Engineer: The target is Heavy metal-binding domain-containing protein, from Cellvibrionales: MPFITDAQFADRTILRTIGVVQGSTVRSKSLPAELSSDHVTLPGAELVTFTADLSEARSQAVDRMKIQAFIQGANAVVSTHFNTSMIDLGATEILVYGTAVIVASPTI

The starting binder is a nanobody, numbered sequentially: QVQLVESGGGSVQAGGSLRLSCAASGSTFSDLLLGWYRQAPGKQRELVAAIFNTGSTYYADFVKGRFTISRDNAKNTVYLQMNSLKPEDTAVYYCKAVGLVPRLGETRSDYWGQGTQVTVSS

Predicted structure:
């Protein structure tokens, strides 16, 4: 299921707008392995474990949005937006939302 | 048009296993989003599991690791392996596909099988 941040595809027509779809995940704060091991922490260095965890969290939120679109009979999502929020106790919410649509096959 | 044919339903005792199959035709199978739904008498149809063309899977909370969805693109078939079956799993199970709409006049992107009965006795 394709999803895009724009409201329109360049190569296909929106036949029907279905409605808003969303997916979210909440992750607890954890200490990255780089900070709790024998690694030397340098200013500005990448926190590789945090990067990996947040990338996986974003992918999970996207999959949850696509499931809502699938349930509603959509074949695509447009106008997709991502939001990352800190909530109580240092937990992080990843939210994604967009508009579920039905698109035609690409024009030749 | 996508055509979906389910098989593998039947009667089984609680704790038993069944494997449902759904053969798809009439479109490029590798582009399809596929899922299994169920409908018990007097209840709304509910999503059981889905598998995306990327291989990513989704399971409803009531599955609790008992069911596994898989796809075989060479055979144009999606499977639902159901283990540790309970009487509450008794329902008609439907295969669903979502794909691209081939014609500008069409507004439907989802296709359903006819369903297969699963009965779990205590």
């Amino acid at each position: 299921m394709p999803f895009i941040t724009d409201a329109q595809f360049a190569d296909r027509t929106i036949l029907r707008t279905i409605g808003v779809v969303q997916g979210s995940t909440v992750r607890s704060k954890s200490l990255p392995a780089e900070l709790s091991s024998d690694h030397v922490t340098l200013p500005g260095a990448e926190l590789v474990t945090f990067t990996a965890d947040l990338s996986e969290a974003r992918s999970q939120a996207v999959d949850r949005m696509k499931i809502q679109a699938f349930i509603q009979g959509a074949n695509a999502v447009v106008s997709t937006h991502f939001n990352t929020s800190m909530i109580d106790l240092g937990a992080t919410e990843i939210l994604v939302y967009g508009t579920a649509v039905i698109v035609a096959s690409p024009t030749i | 048009q996508v055509q979906l044919v389910e098989s593998g339903g039947g009667s089984v005792q609680a704790g038993g296993s069944l494997r449902l199959s759904c053969a798809a035709s009439g479109s490029t199978f590798s582009d399809l989003l596929l899922g299994w739904y169920r409908q018990a008498p007097g209840k709304q149809r509910e999503l059981v599991a889905a598998i995306f063309n990327t291989g990513s899977t989704y399971y409803a909370d009531f599955v609790k690791g008992r069911f596994t969805i898989s796809r075989d693109n060479a055979k144009n078939t999606v499977y639902l392996q159901m283990n540790s079956l309970k009487p509450e799993d008794t329902a008609v199970y439907y295969c669903k596909a979502v794909g691209l709409v081939p014609r500008l006049g069409e507004t439907r992107s989802d296709y359903w099988g006819q369903g297969t009965q699963v009965t779990v006795s205590s």

Analyst: Every structure and binding effect here is a computed prediction, not a measurement.

Engineer: Binder S56, in CDR2, only grazes target D63. What does S56W do to affinity?

Analyst: It raises predicted affinity. The tryptophan hydrogen-bonds to target D63 and lies against both D63 and I67, probably because its large ring spans a gap that serine cannot. Binder V101 and R103 also gain contacts with target I102 and A104, respectively. This variant becomes the parent for further edits.

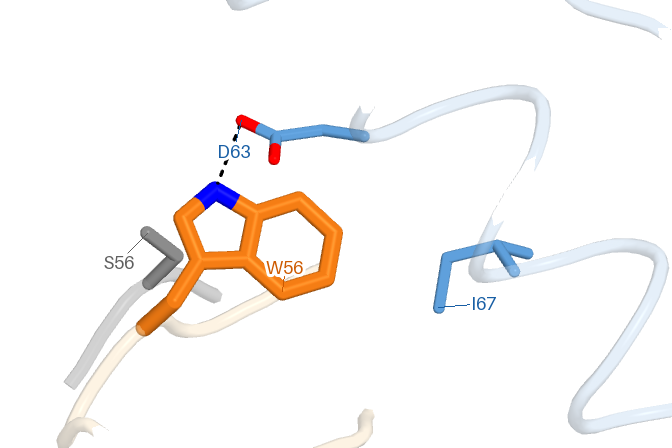
S56W beside target D63 and I67, with the old side chain gray, the new one orange and target residues blue. Here and below, any dashes link polar atoms that lie close in one sampled model; the text goes by what most predictions agree on, which may be fewer bonds.

Engineer: In CDR3, R103 hydrogen-bonds to target T13 and rests against A104. Does R103S improve recognition?

Analyst: No, predicted recognition is about the same. Serine loses the hydrogen bond and only brushes target A104, so the arginine's contacts seem dispensable. The parent keeps R103.

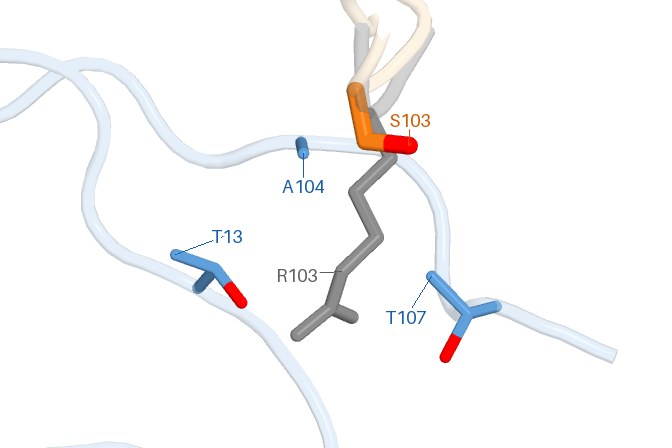
R103S with target T13, A104 and T107.

Engineer: F52 in CDR2 lies against target K66, I67 and F70, while the backbone of G99 in CDR3 hydrogen-bonds to target N75. Good or bad for binding: F52A with G99D?

Analyst: Very bad, as modelled, and the pair is dropped. No reliable binding arrangement emerges. Removing the aromatic ring may uncover the target's helix, and aspartate may bring an awkward charge, but their effects cannot be separated.

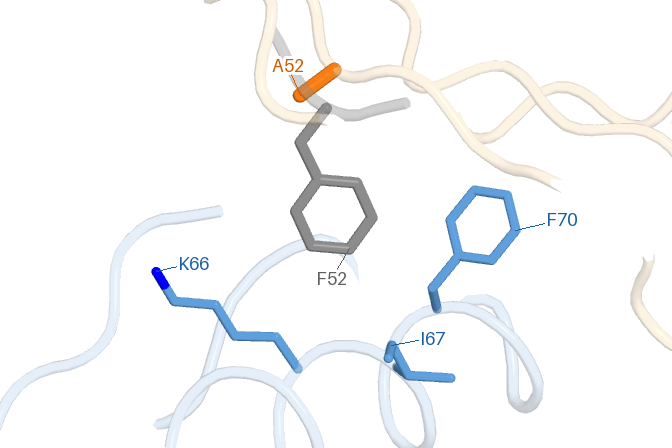
F52A with target K66, I67 and F70.

Engineer: S109 in CDR3 hydrogen-bonds to the backbone of target G73 and touches N75 and I102. Is S109K a gain or a loss?

Analyst: A large predicted loss, so serine stays. The binder can no longer be placed with confidence. A long, charged lysine probably does not fit where a small hydroxyl sits close to the target backbone.

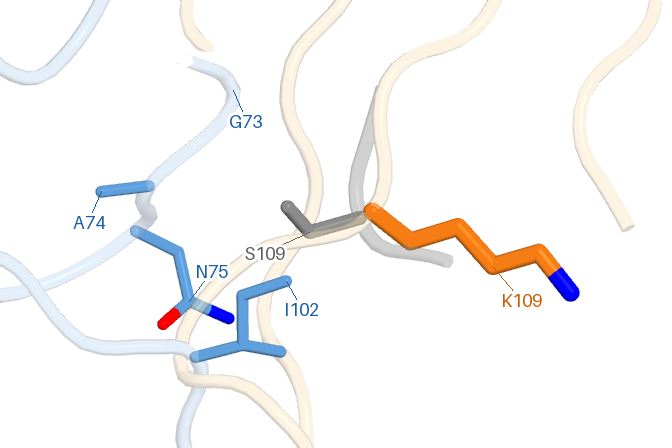
S109K laid onto the parent's pose, with target G73, A74, N75 and I102.

Engineer: Y58 in CDR2 contacts target I67, and D110 in CDR3 contacts target G73. Is the interaction likely to be reinforced by Y58V with D110Y?

Analyst: No, it is predicted to be badly undermined, and the parent stands. The variant has no dependable pose to inspect. Valine may fall short of target I67, or tyrosine may crowd the G73 loop, or both.

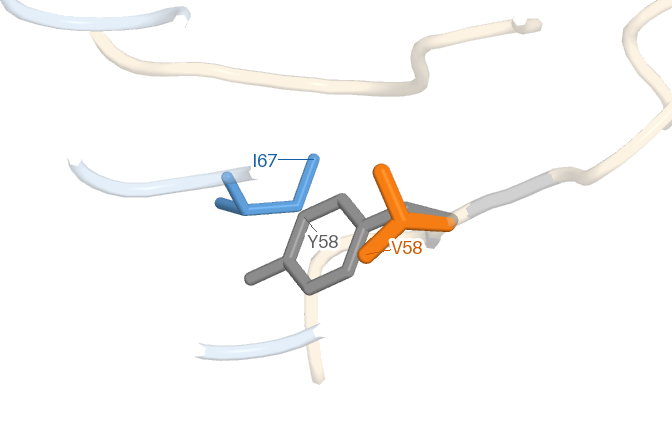
Y58V overlaid on the parent's pose, with target I67.

Engineer: Binder G99 meets target N75 through a backbone hydrogen bond. Does G99N strengthen, weaken or preserve binding?

Analyst: It strengthens it, by this prediction, and joins the parent. The backbone bond persists while the neighbors rearrange. Binder L100 now touches target N75 and bonds to it through its own backbone, and binder P102 reaches target V103. Binder V101 gives up its contacts with target L15, I102 and S105. Asparagine is less flexible than glycine, so the benefit may come from reshaping CDR3.

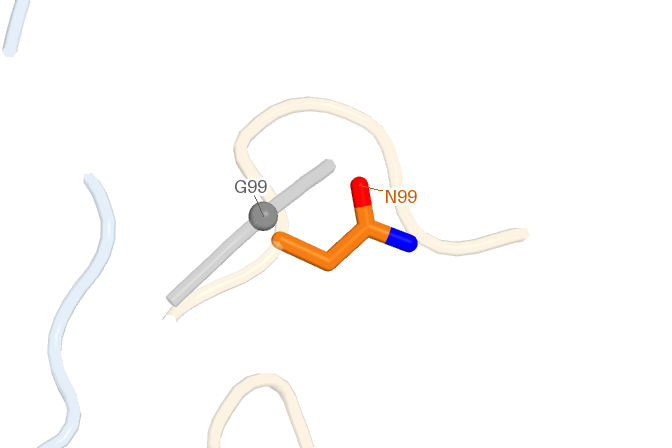
G99N, with no target residue near enough to be drawn.

Engineer: L33 in CDR1 sits against target M1 and F70, and P102 in CDR3 against target V103 and A104. What do L33I and P102L together do to affinity?

Analyst: They raise the expected affinity, and both are carried forward. I33 keeps the same partners. L102 still touches target A104 and adds a backbone-to-backbone hydrogen bond with S105. Binder L100 gains target M1 but loses its bond to N75, while binder F52 and S109 let go of target F70 and I102, respectively. Replacing proline frees a backbone NH, which could explain the new bond, though neither edit can be credited alone.

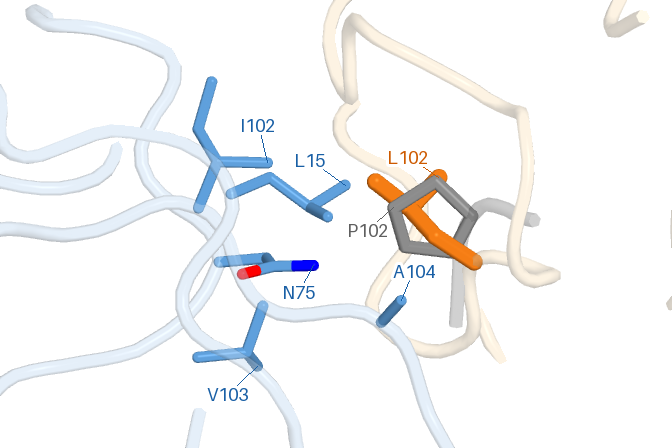
P102L with target L15, N75, I102, V103 and A104.

Engineer: Binder V101 now has no lasting contact with the target. Does V101I confer better recognition?

Analyst: No, modelled recognition is essentially unaffected. Isoleucine finds no stable partner either, which may be why its extra carbon adds nothing, although binder F52 picks up target M1. Valine stays.

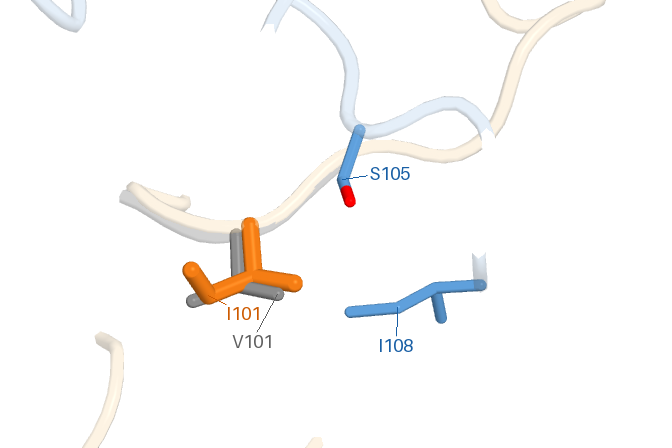
V101I with target S105 and I108.

Engineer: K96 in CDR3 hydrogen-bonds to the backbone of target F70 and I71 and leans on F70. Is K96I good or bad for binding?

Analyst: Bad, by a wide predicted margin, so it is discarded. Isoleucine holds no steady contact, and binder I33, A50 and F52 lose target M1, F70 and K66, respectively. New contacts from binder L100 and R108 do not compensate. The lysine probably anchors backbone carbonyls at the end of the target's helix, which a hydrocarbon cannot do.

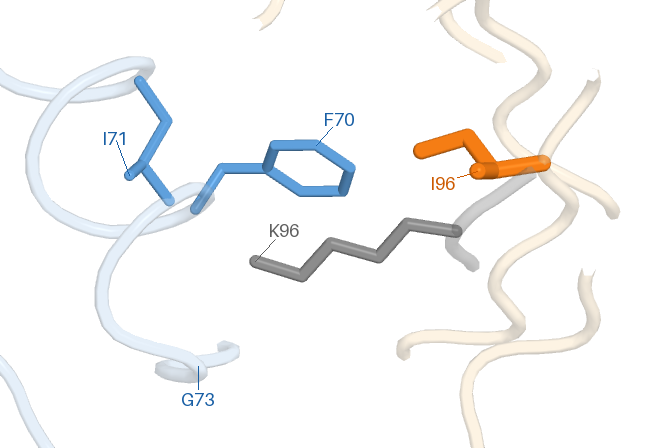
K96I with target F70, I71 and G73.

Engineer: L104 in CDR3 just skims target T13, A104 and S105. Is L104F a gain or a loss?

Analyst: Seemingly neither; the prediction is a wash. Phenylalanine only brushes target S105 and T107, suggesting that this position is too peripheral for a ring to help. The parent is unchanged.

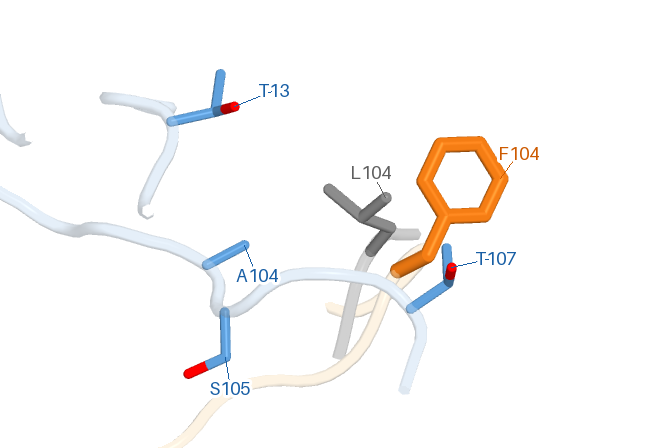
L104F with target T13, A104, S105 and T107.

Engineer: Back to binder K96 and its bonds to the backbone of target F70 and I71. Is K96R likely to reinforce the interaction?

Analyst: No, it is expected to leave it much as it is, and lysine stays. Arginine keeps both hydrogen bonds without the packing against target F70, which suggests that the bonds matter more. Elsewhere, binder S109 regains target I102 and binder D110 loses target G73.

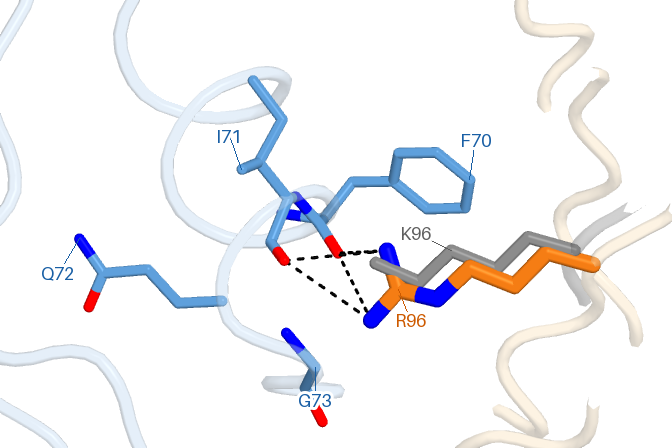
K96R with target F70, I71, Q72 and G73.

Engineer: L34 in CDR1 hardly reaches target F70. What is your best estimate for L34I: stronger, weaker or preserved binding?

Analyst: Preserved, as computed. Isoleucine is just as marginal to target F70, so the swap probably changes little at the interface, although binder W56 loses its contact with target I67. The edit is not kept.

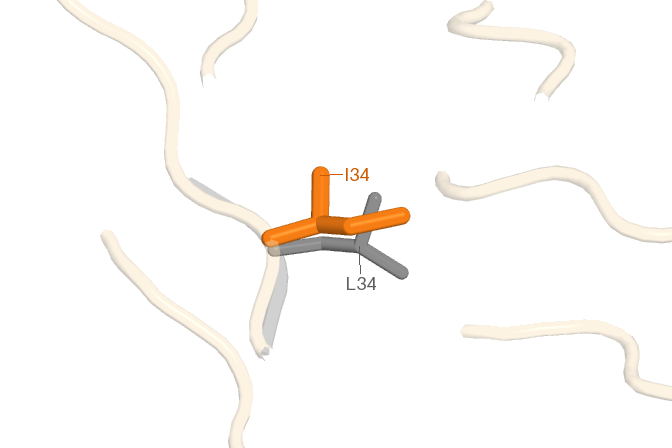
L34I, with no target residue within drawing range.

Engineer: Binder S109 currently bonds to the backbone of target G73 and touches N75. What does S109D do to affinity?

Analyst: It reduces predicted affinity, so serine remains. Aspartate bonds to the backbone of target N75 instead of G73 and contacts N75 and I102, while binder W56 slips off target I67. Taken with the lysine variant, this suggests that the site prefers a small, neutral hydrogen-bond donor to either charge.

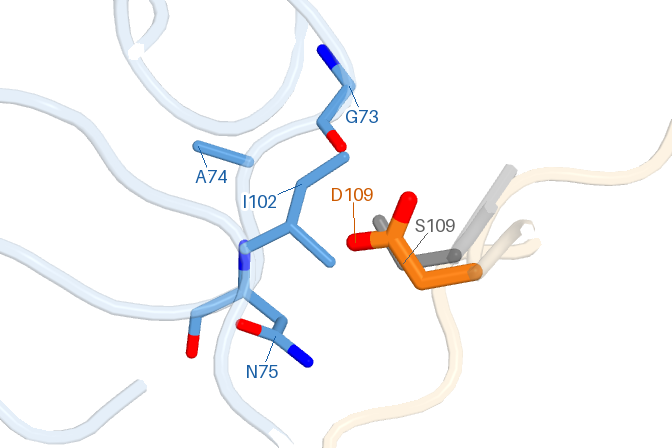
S109D with target G73, A74, N75 and I102.

Engineer: The backbone of binder T107, in CDR3, hydrogen-bonds to target R16. Does T107K improve recognition?

Analyst: No, computed recognition hardly moves. Lysine makes no persistent contact, so the bond to target R16 appears to contribute little. The parent keeps threonine.

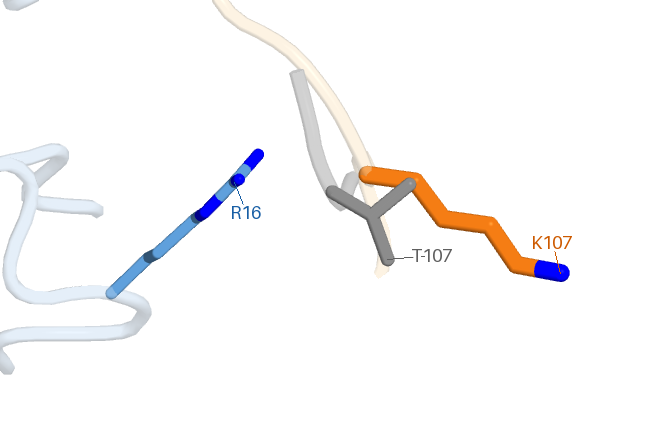
T107K with target R16.

Engineer: Binder Y58 rests on target I67. Good or bad for binding: Y58H?

Analyst: Neither, according to the prediction, and tyrosine stays. Histidine also rests on target I67, so a smaller flat ring seems sufficient to cover this hydrophobic side chain.

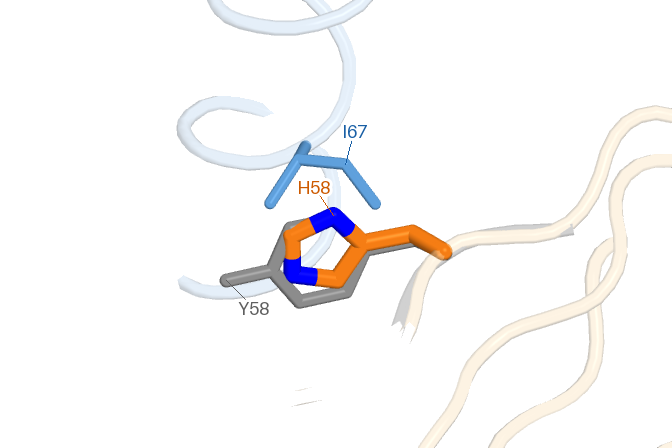
Y58H with target I67.

Engineer: Binder K96 both packs against target F70 and bonds to the backbone there. Is K96W a gain or a loss?

Analyst: A heavy loss in predicted binding, and it is not adopted. Tryptophan touches target F70 but makes neither hydrogen bond, and the pose shifts. Binder F52 and L100 move onto F70, and L100 bonds to target N75, but the same three contacts lost with K96I disappear. Across these variants, the likeliest requirement is a positive side chain that bonds to the helix backbone.

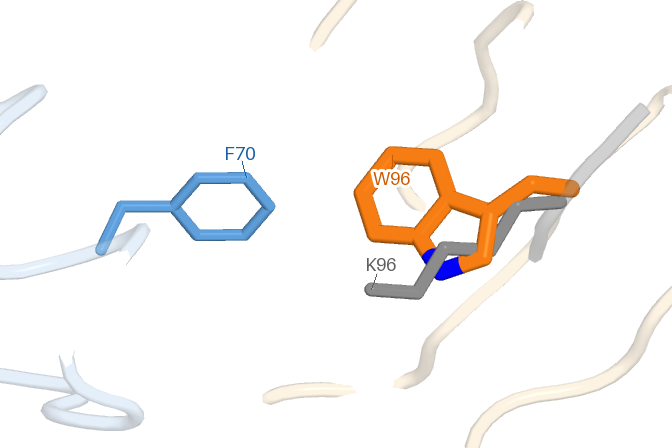
K96W with target F70, the parent laid onto the variant's pose.

Engineer: G35 in CDR1 makes only glancing contact with target F70. Is G35V likely to reinforce the interaction?

Analyst: No, the modelled interaction is severely undermined, so glycine stays. Valine does contact target F70, as do binder F52 and L100, and binder D61 forms a salt bridge with target R64. Yet binder I33, A50 and F52 again lose target M1, F70 and K66. Glycine probably leaves room for the F70 ring, and filling that space disturbs the surrounding fit.

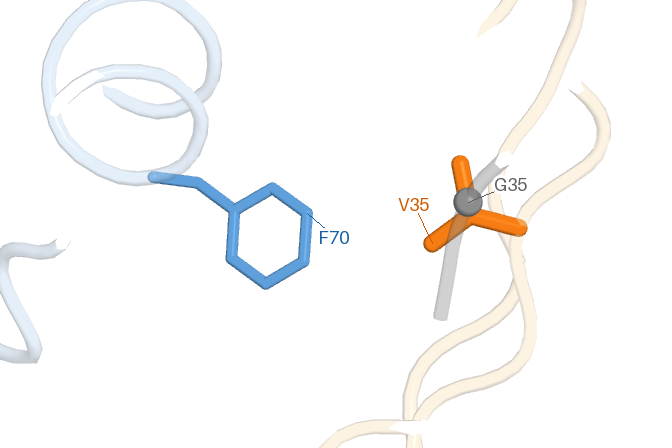
G35V with target F70.

Engineer: Binder Y58 covers target I67, and L100 in CDR3 touches target M1 and N75. Does Y58L with L100V strengthen, weaken or preserve binding?

Analyst: It weakens it greatly, by this prediction, and neither edit is kept. The binder's placement becomes uncertain, so contacts cannot explain the result. Both variants that remove the ring at binder position 58 fare badly, but each carries a second edit, and shortening L100 could also be responsible here.

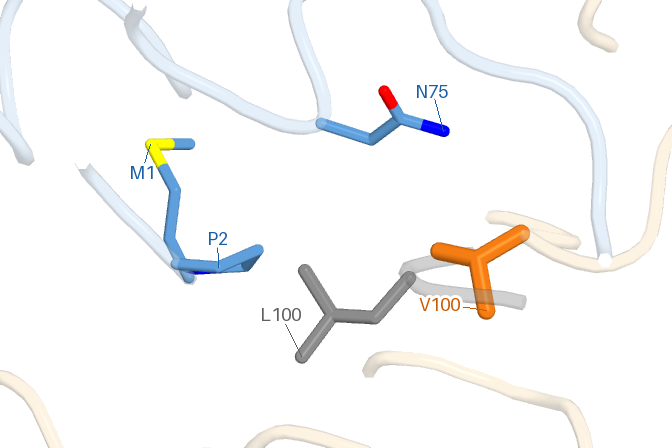
L100V with target M1, P2 and N75.

Engineer: Binder T107 has that backbone bond to target R16. What does T107I do to affinity?

Analyst: It leaves predicted affinity about where it is, and the parent stands. Like lysine, isoleucine has no consistent target contact, again suggesting that this position carries little weight.

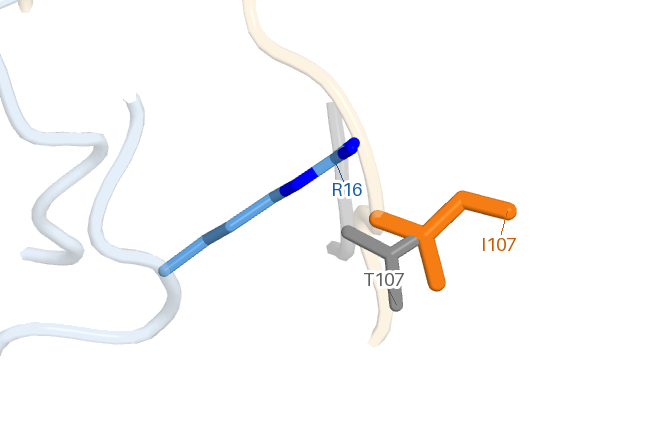
T107I with target R16.

Engineer: Which design is best overall?

Analyst: The one carrying L33I, S56W, G99N and P102L. Its predicted binding is far better than the starting design's, and its interface is modelled with confidence: QVQLVESGGGSVQAGGSLRLSCAASGSTFSDLILGWYRQAPGKQRELVAAIFNTGWTYYADFVKGRFTISRDNAKNTVYLQMNSLKPEDTAVYYCKAVNLVLRLGETRSDYWGQGTQVTVSS

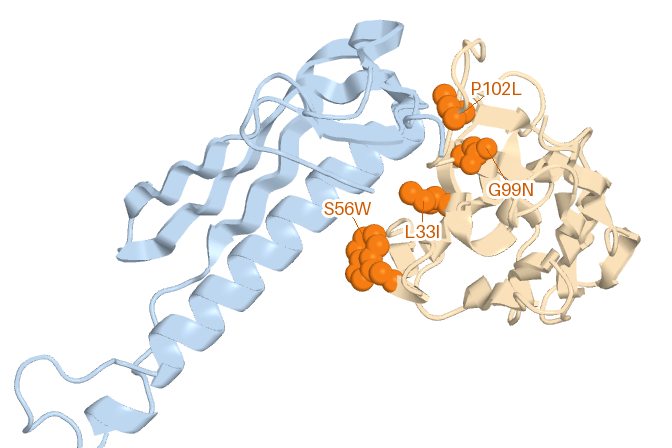
The whole final complex, with the target pale blue, the binder pale orange and side chains that differ from the start as orange spheres.

Engineer: What does this target want from a binder?

Analyst: The predictions favor a hydrophobic cradle for its helix. Binder I33, Y37, A50 and V98 surround target F70, with G35 apparently leaving it room, and binder L47 meets target I71. Aromatic rings at binder positions 52, 56 and 58 cover target I67, with W56 also bonding to target D63.

They also favor specific hydrogen bonds to the target backbone: lysine or arginine at binder position 96 for target F70 and I71, and a small, neutral serine at 109 for target G73. In CDR3, N99 and L102 use their own backbones to bond to target N75 and S105, while binder L100 lies against target M1 and N75.

Binder positions 34, 101, 103, 104 and 107 tolerate the edits tried, without predicted gain. The predictions argue against a hydrophobic residue at 96, a charge at 109 or added bulk at 35. Less certainly, since those edits come in pairs, they argue against removing the rings at 52 and 58.